Target, a DUF4382 domain-containing protein from an unclassified Gemmatimonadota bacterium: MSRHTRALRIALVVALGACGETTAPASVQLTVQLVNAGSSDRAMLLQLAGSDTSATIDTVMAAPGGAYQLLAQRRGSNLWRVIVTGNLVNGVVAELVVPRKASASLYGGTVLDVADSSFAELPPGTRALTVAP

Starting binder, a 70-residue minibinder: QSLKSNKNILKIWLKRIYFKLKKKEKKDPKAKKLLKKVKKYWKKFMDGDDFDEDDAKELSDFVFEILDII

Backbone model:
């Protein structure tokens, strides 16, 4: 592998990046925000859904910044189950990858189960999820 | 998210499932059967050093399956 080959590959990467600015992304990310978190919240089971089968969810991702560990399982084109662990507080707990034209108002979620650091059950109470850009 | 991180969250939720099933054990024969599976999965995946993507998929599928019914 020569120095000329390496330099050419770097130049191509830069050029492709510049061309990418002229096309709209195929998908966008929406935030899933926790509201009314309890002070002892350490683990949650969530259900995330679009309002109907046309409001699809391509994938679910952990919140940026590494505050939480998250696993998600697809149950359908618009339905996911998610487990999340960490010091859960109000704010962004996950992100949805959705089609470019999808509106955040088409998406929602429910807190199905809550546990403290001893794995003891806490009632879901008034804990809620909102979806926003 | 790394395989080590996935193992950790699955460990936590396997413990959560264990305690929920243990509360139901005397009232529900299905819970007793599932509790045996939980203990088997713990021994298989948490006591060993080797945990790959196939292990994570298998354990994840089990965890989510049980969370649907408890």
């Amino acid at each position: 592998m020569s120095r000329h080959t390496r330099a050419l590959r770097i130049a191509l990467v830069v050029a492709l990046g510049a061309c990418g600015e002229t096309t709209a992304p195929a998908s966008v990310q929406l935030t899933v925000q926790l509201v009314n978190a309890g002070s002892s919240d350490r683990a949650m089971l969530l259900q995330l859904a679009g309002s109907d089968t046309s409001a699809t969810i391509d994938t679910v991702m952990a919140a940026p910044g590494g505050a939480y560990q998250l696993l998600a399982q697809r149950r359908g084109s618009n339905l996911w189950r998610v487990i999340v662990t960490g010091n859960l507080v109000n704010g962004v707990v996950a992100e949805l990858v959705v089609p470019r034209k999808a509106s955040a108002s088409l998406y929602g979620g429910t807190v199905l189960d809550v546990a403290d650091s001893s794995f003891a059950e806490l009632p879901p109470g008034t804990r809620a999820l909102t979806v926003a850009p | 998210q790394s395989l080590k991180s996935n193992k950790n969250i699955l460990k936590i939720w396997l413990k959560r499932i264990y305690f929920k099933l243990k509360k139901k054990e005397k009232k529900d024969p299905k819970a007793k059967k599932l509790l045996k599976k939980v203990k088997k999965y713990w021994k298989k995946f948490m006591d060993g050093d080797d945990f790959d993507e196939d292990d994570a998929k298998e354990l994840s599928d089990f965890v989510f399956e049980i969370l649907d019914i408890i």

The site on the target is a patch of β-strands with a loop at one edge. The strands supply A43, M44 and L45, then Q69 through Q73 and R75, then R81 through T85, and finally D113 and A115. The loop adds F119 and E121. So the surface is greasy in the middle, with two arginines (R75, R81) on one side and two acids (D113, E121) on another.

The binder covers it with two helices. Helix 1 lays down I9, L10, I12, W13, K15, R16 and F19, while helix 3 brings F64, L67 and D68. Every structure and every ranking below is computed by a model, not measured at the bench.

Each design is compared with the template, the best binder so far. A design that outranks it becomes the new template; otherwise its substitutions are dropped.

### I9F + I12A

Both positions are on helix 1. I9 packs against the target's Q69, L70, L71 and I83, and I12 sits against T85 and F119.

Relative to the template, I9F + I12A makes the binder a much poorer predicted binder of the target. F9 keeps the old contacts and adds V84 and T85, but A12 reaches only F119, and hydrogen bonds from Q1, S5 and N8 disappear. Alanine's small side chain probably buries too little, though the pair can't be separated here.

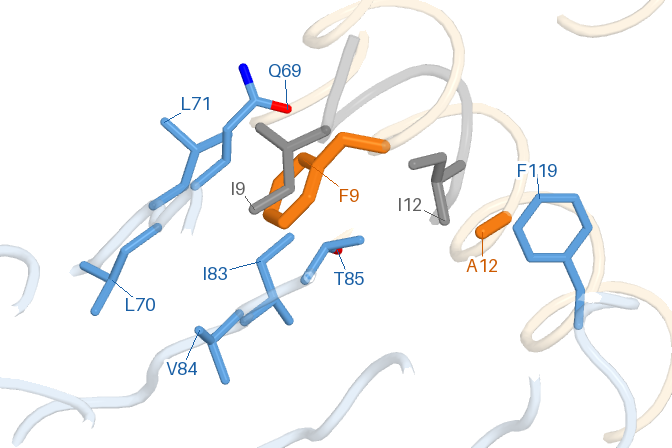
Close-up of I9F + I12A near target residues L70, L71, I83, T85 and F119, with the old side chains gray, the new ones orange and the target's residues blue. These views use one predicted model apiece and draw its polar contacts as dashes; some don't hold up in repeat predictions, and the text doesn't count them.

### K15F + F64I

K15, on helix 1, rests against the target's F119. F64, on helix 3, packs over L71, A72, Q73, R81, V82 and I83, and its backbone hydrogen-bonds to R75.

It is through K15F + F64I that the binder is modified, and its predicted affinity for the target falls a long way. The model finds no placement it trusts, so there are no new contacts to read. Isoleucine is smaller than phenylalanine and not aromatic, which may leave that broad contact underfilled, but K15F could share the blame.

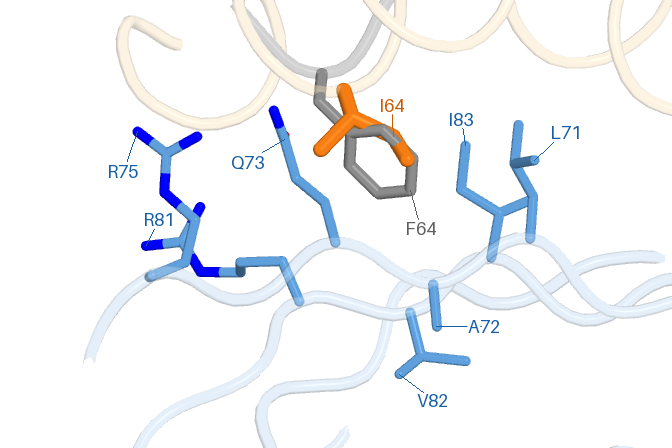
Close-up of F64I beside target residues L71, Q73, R81, V82 and I83.

### W13F + S60Q

W13 sits mid-helix 1, packed on the target's A43, M44, L45 and I83 and hydrogen-bonded to T85. S60, on helix 3, only grazes L71.

When you put W13F + S60Q into the binder, predicted affinity for the target falls sharply. F13 still packs on A43, M44 and I83 but loses L45 and the bond to T85. Q60 merely grazes L71 and A72. Phenylalanine is smaller than tryptophan and its side chain can't hydrogen-bond, a likely reason for the drop.

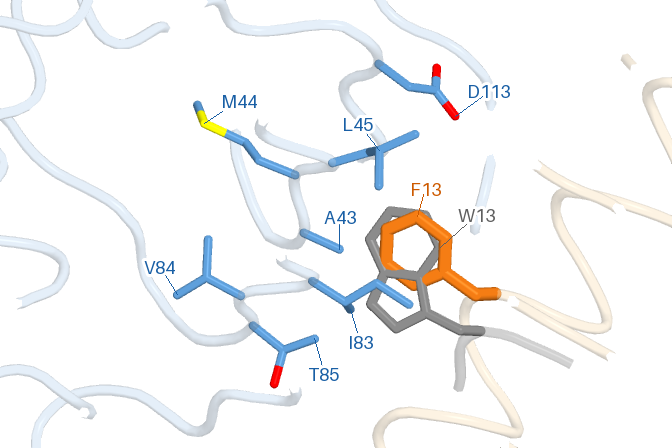
Close-up of W13F from the W13F + S60Q design, with target residues A43, M44, L45, I83 and T85.

### W13F

Here the tryptophan substitution stands alone, against the same template and the same contacts: A43, M44, L45, I83 and the hydrogen bond to T85.

The W13F variant binds the target much worse, probably, if the model is right. F13 keeps only A43 and I83, and R16's salt bridge with the target's E121 goes too. Since nothing else is changed, this loss belongs to W13F. The missing bulk and hydrogen bond again look like the cause.

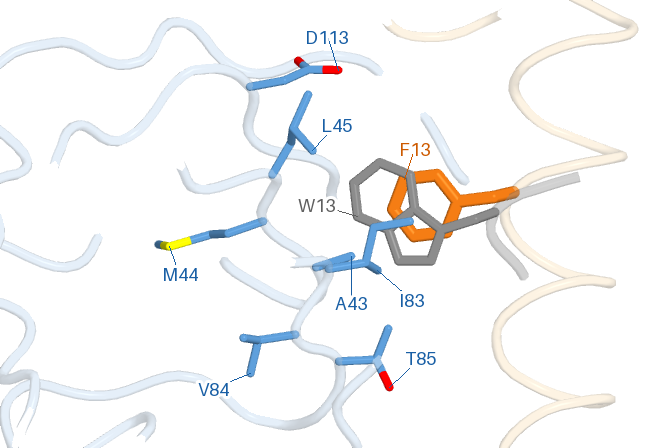
Close-up of W13F as a single substitution, with target residues A43, M44, L45, I83 and T85.

### R16A + D61V

R16, on helix 1, forms salt bridges with the target's D113 and E121, packs on A115 and hydrogen-bonds to the backbone of F119. D61, on helix 3, just brushes Q73.

Predicted affinity after R16A + D61V stands far below that of the template. No reliable pose comes back. Alanine has no charge to offer two acids, so R16A is the likelier culprit, although the design doesn't isolate it.

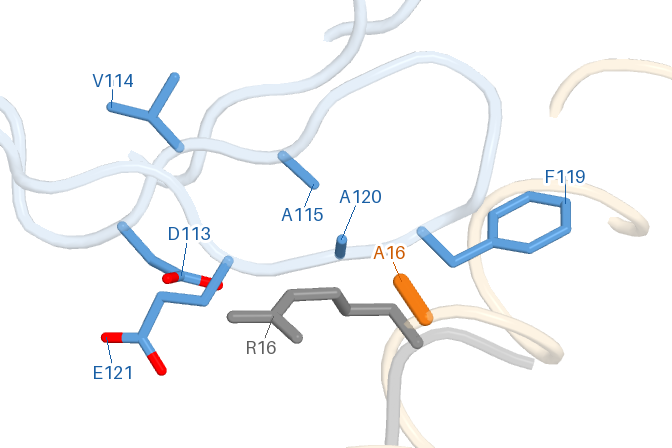
Close-up of R16A laid onto the template's pose, with target residues D113, A115, F119 and E121.

### F19Y

F19 is further along helix 1, where its ring packs on the target's F119.

If F19Y were made, binding of this binder to the target would probably be untouched. Y19 makes the same contact with F119. Tyrosine keeps the aromatic ring and adds a hydroxyl, which seems neither to help nor to hurt. The template stays as it was.

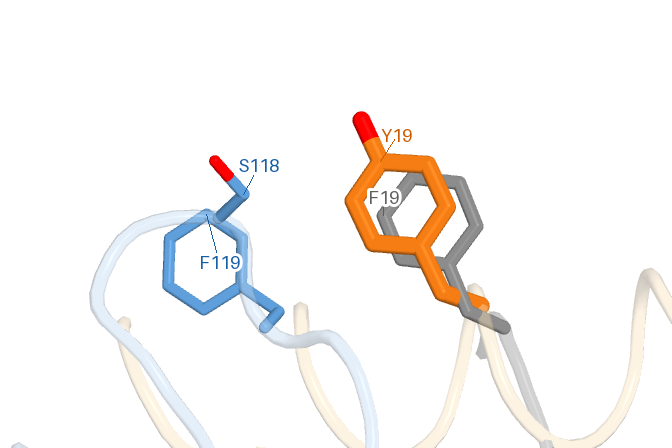
Close-up of F19Y with target residues S118 and F119.

### D68Q

D68, near the end of helix 3, forms salt bridges with two target arginines, R75 and R81.

Relative to the template, D68Q makes the binder a far poorer binder of the target, by the model's prediction. The interface can't be placed with confidence. Glutamine is still polar but carries no charge, so the likely loss is the attraction to those arginines.

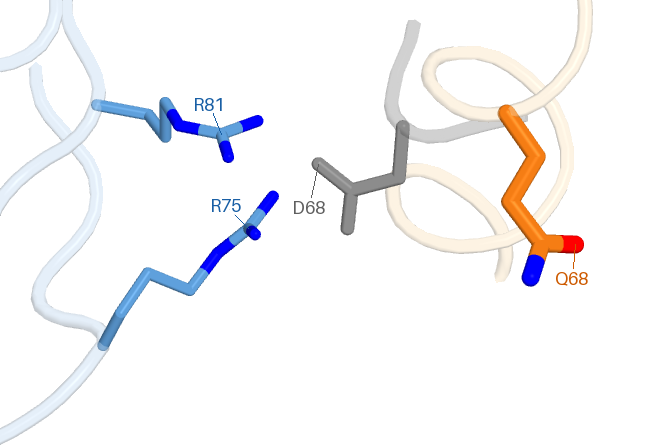
Close-up of D68Q laid onto the template's pose, with target residues R75 and R81.

### K15M + R16Q

These neighbors on helix 1 do different jobs: K15 packs on the target's F119, while R16 bridges D113 and E121 and hydrogen-bonds to the backbone of F119.

It is through K15M + R16Q that the binder is modified, and its predicted affinity for the target falls steeply. Again no trustworthy pose emerges. Glutamine can hydrogen-bond but can't pair its charge with an acid, which may matter most, though K15M is changed at the same time.

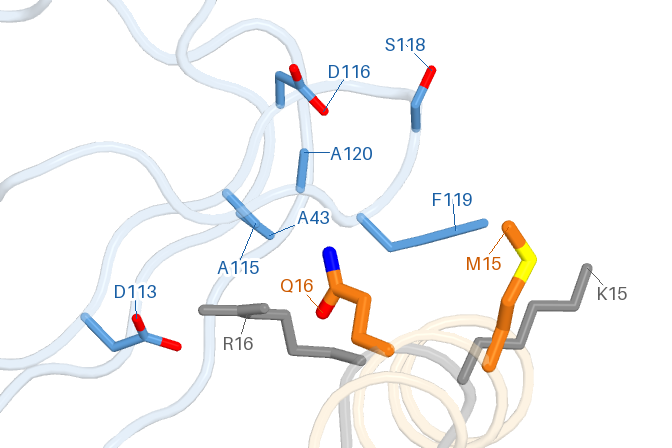
Close-up of K15M + R16Q laid onto the template's pose, with target residues D113, A115 and F119.

### W13I

This design returns to W13 and its contacts with the target's A43, M44, L45, I83 and T85, now with a branched aliphatic side chain.

When you put W13I into the binder, predicted affinity for the target falls heavily. I13 touches only I83, and I12 loses its contact with T85. Isoleucine is greasy, but it is much smaller than tryptophan and has no hydrogen bond to give, so hydrophobicity alone doesn't seem to be enough.

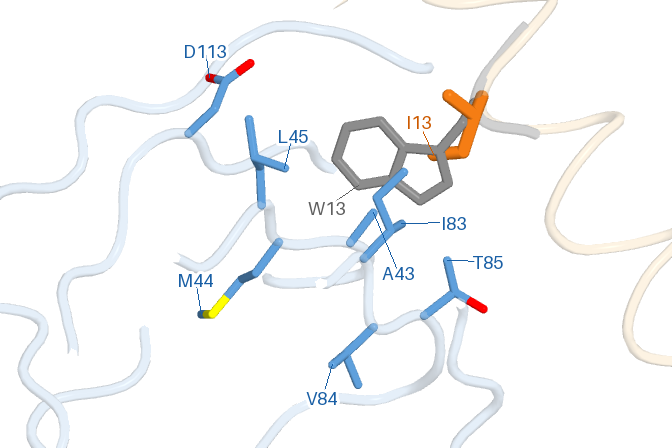
Close-up of W13I with target residues A43, M44, L45, I83 and T85.

### S5G

S5 is near the start of helix 1, where it hydrogen-bonds to the target's Q69.

The S5G variant binds the target better, probably. G5 only grazes Q69, and the backbone hydrogen bond from F64 to R75 is lost as well. The contacts therefore don't explain the gain; they suggest only that the S5 bond was expendable. S5G is carried forward, and the template now includes it.

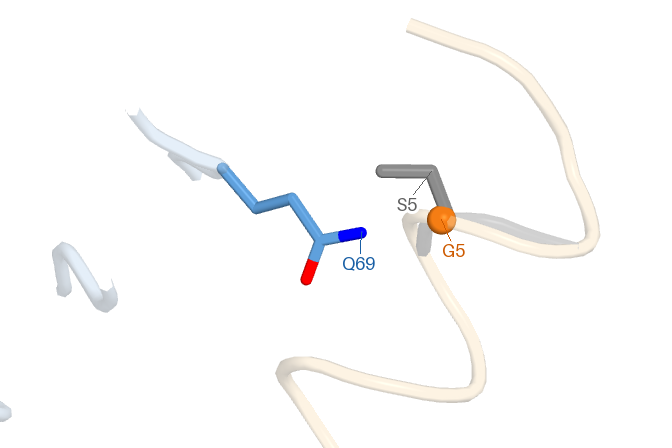
Close-up of S5G with target residue Q69.

### K15S + D68W

In the new template K15 still packs on the target's F119, and D68 still bridges R75 and R81.

Predicted affinity after K15S + D68W stands far below that of the template. The whole pose shifts, and neither new residue holds a steady contact with the target. Tryptophan is large but uncharged, so it can't replace D68's salt bridges, a probable part of the problem.

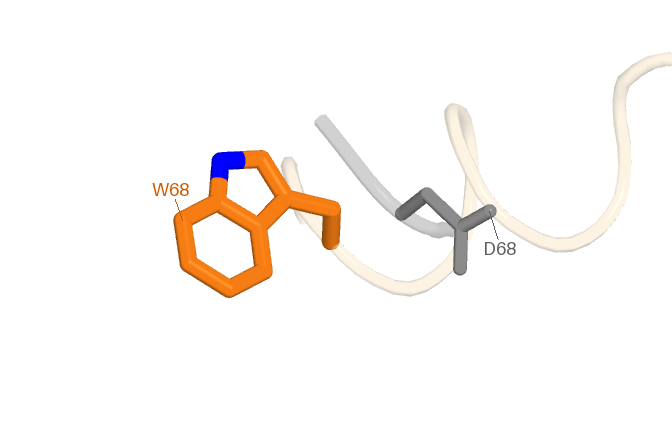
Close-up of D68W, with the old binder laid onto the new pose and no target residue close enough to be drawn.

### K15Y

K15 is substituted alone this time, with an aromatic side chain facing the target's F119.

If K15Y were made, binding of this binder to the target would probably be untouched. Y15 packs on F119 as lysine did. Nearby, R16 gains A115 but loses E121, and F19 lets go of F119. The new aromatic contact may simply offset those losses. The template keeps its lysine.

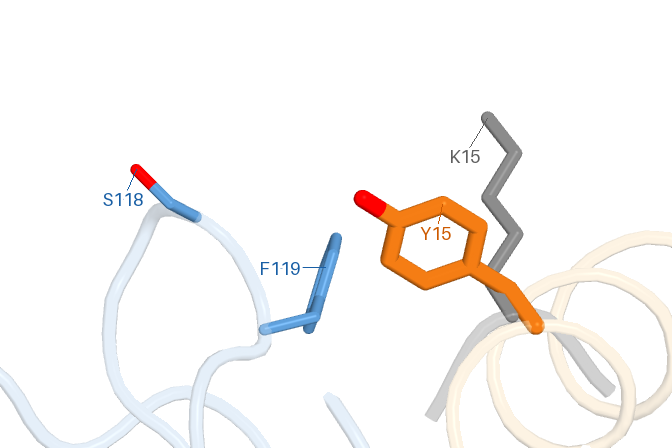
Close-up of K15Y with target residues S118 and F119.

### I12L

I12 packs on the target's T85 and F119. Leucine has the same atoms as isoleucine, branched differently.

Relative to the template, I12L makes the binder a poorer predicted binder of the target, a plain drop rather than a collapse. L12 still touches T85 and F119, while N8 loses its contacts with Q69. The direct contacts don't explain the result; the side chain's shape may matter.

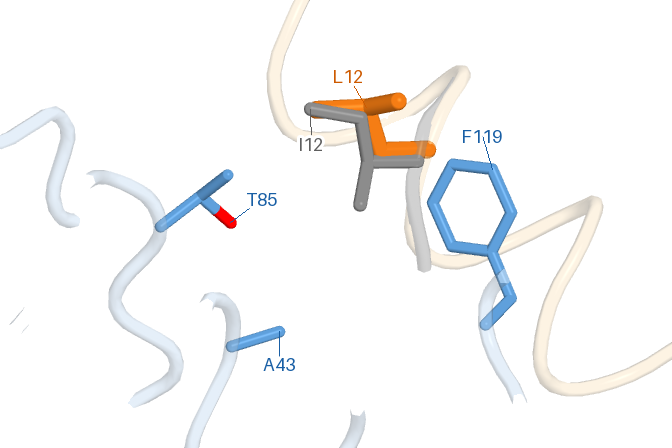
Close-up of I12L with target residues A43, T85 and F119.

### L3I + D61K

L3, at the start of helix 1, has no steady contact with the target. D61, on helix 3, barely reaches Q73.

It is through L3I + D61K that the binder is modified, and its predicted affinity for the target falls a great deal. The model offers no dependable pose. With so little contact at either position beforehand, the interface gives no explanation.

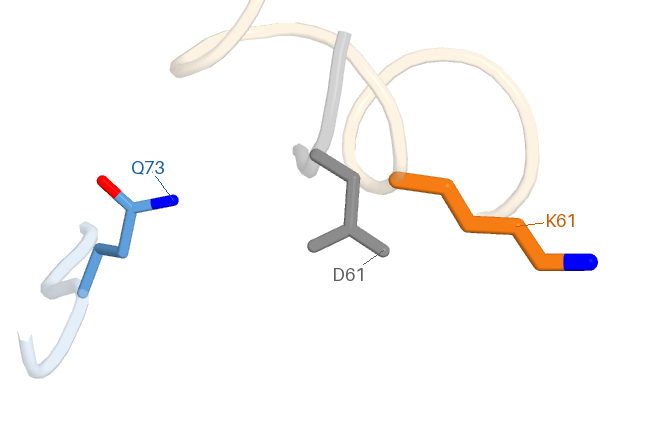
Close-up of D61K with target residue Q73.

### L10Q + I12Q

Both are greasy helix 1 residues: L10 packs on the target's L71, and I12 on T85 and F119.

When you put L10Q + I12Q into the binder, predicted affinity for the target falls drastically, and no pose can be trusted. Two polar side chains now face a largely hydrophobic surface, which is probably unfavorable. How the damage divides between them is unknown.

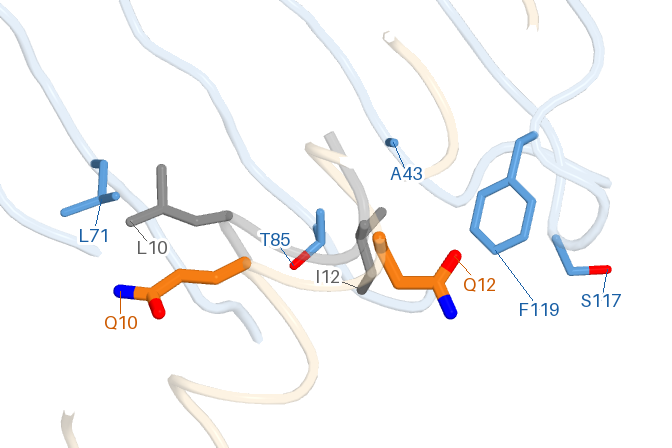
Close-up of L10Q + I12Q laid onto the template's pose, with target residues L71, T85 and F119.

### I9S + K15N

In the current template I9 packs on the target's Q69, L70, L71, I83, V84 and T85. K15 packs on F119.

The I9S + K15N variant binds the target far worse, probably. The pose shifts; S9 keeps Q69 and T85, with a hydrogen bond to T85, and N15 scarcely meets F119. Serine is small and polar, so it likely can't replace the greasy contact I9 made, though K15N may contribute.

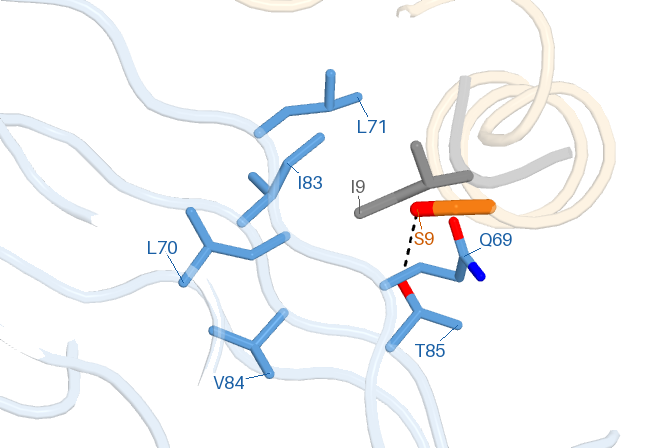
Close-up of I9S with target residues L70, L71, I83, V84 and T85.

### I12F + D47L

I12 packs on the target's T85 and F119. D47 is in a loop with no steady contact.

Predicted affinity after I12F + D47L stands above that of the template. F12 keeps T85 and F119 and adds A43, while L47 still touches nothing. N8 loses its contacts with Q69, just as it did with I12L, so that loss need not be harmful. The larger aromatic side chain may well help, but D47L can't be ruled out. Both substitutions are carried forward.

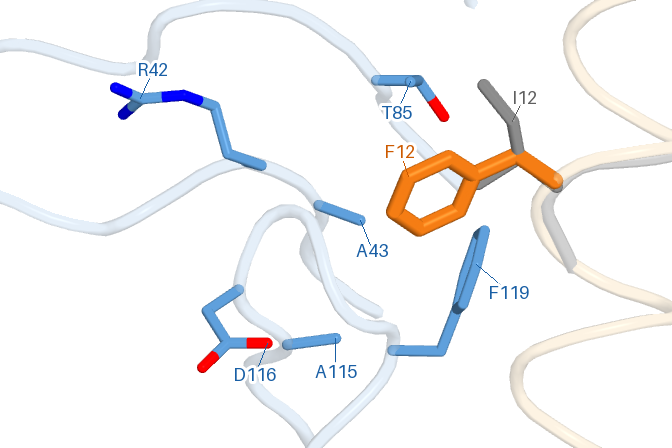
Close-up of I12F with target residues A43, T85 and F119.

### The best design

The best-ranked design overall carries S5G, I12F and D47L, and is predicted to bind better than the starting binder.

Final binder: QSLKGNKNILKFWLKRIYFKLKKKEKKDPKAKKLLKKVKKYWKKFMLGDDFDEDDAKELSDFVFEILDII

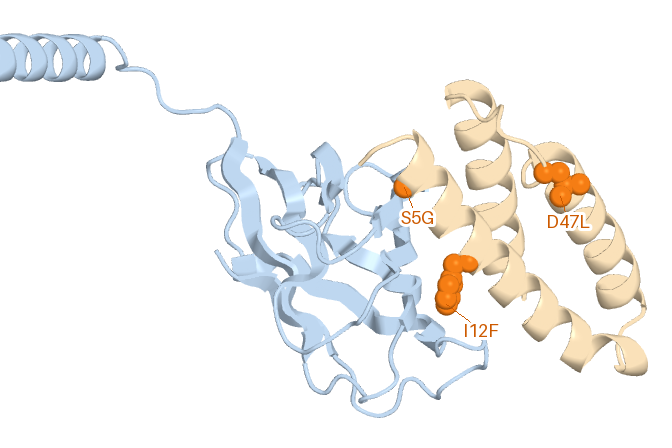
The whole final complex, with the target pale blue, the binder pale orange and the side chains that differ from the start shown as orange spheres.

### What this target wants from a binder

The predictions favor a large, greasy helix 1 held in place by charges on both sides.

The clearest demand is at position 13. Tryptophan fills the space by A43, M44, L45 and I83 and hydrogen-bonds to T85; phenylalanine and isoleucine both fail badly on their own.

Position 68 wants a negative charge facing R75 and R81. Glutamine alone is enough to ruin the prediction, and tryptophan fares no better in a pair. Position 16 appears to want a positive charge facing D113 and E121, but both of its substitutions came with a partner, so that case is less certain.

Position 12 favors bulk against T85 and F119. Phenylalanine appears in the best design, leucine is worse than isoleucine, and alanine and glutamine appear only in failed pairs. Keep positions 9, 10 and 64 hydrophobic too, with phenylalanine at 64, though the evidence there comes only from pairs.

Near F119 there is more freedom. Tyrosine is tolerated at 15 or at 19, each tested alone. The hydrogen bonds to Q69 from S5 and N8 also look expendable, since the best design has neither.

What to avoid, then, is trimming W13, neutralizing D68 or R16, or putting small or polar side chains against the greasy strands. Be careful away from the interface as well: L3I + D61K fails for reasons the contacts don't show.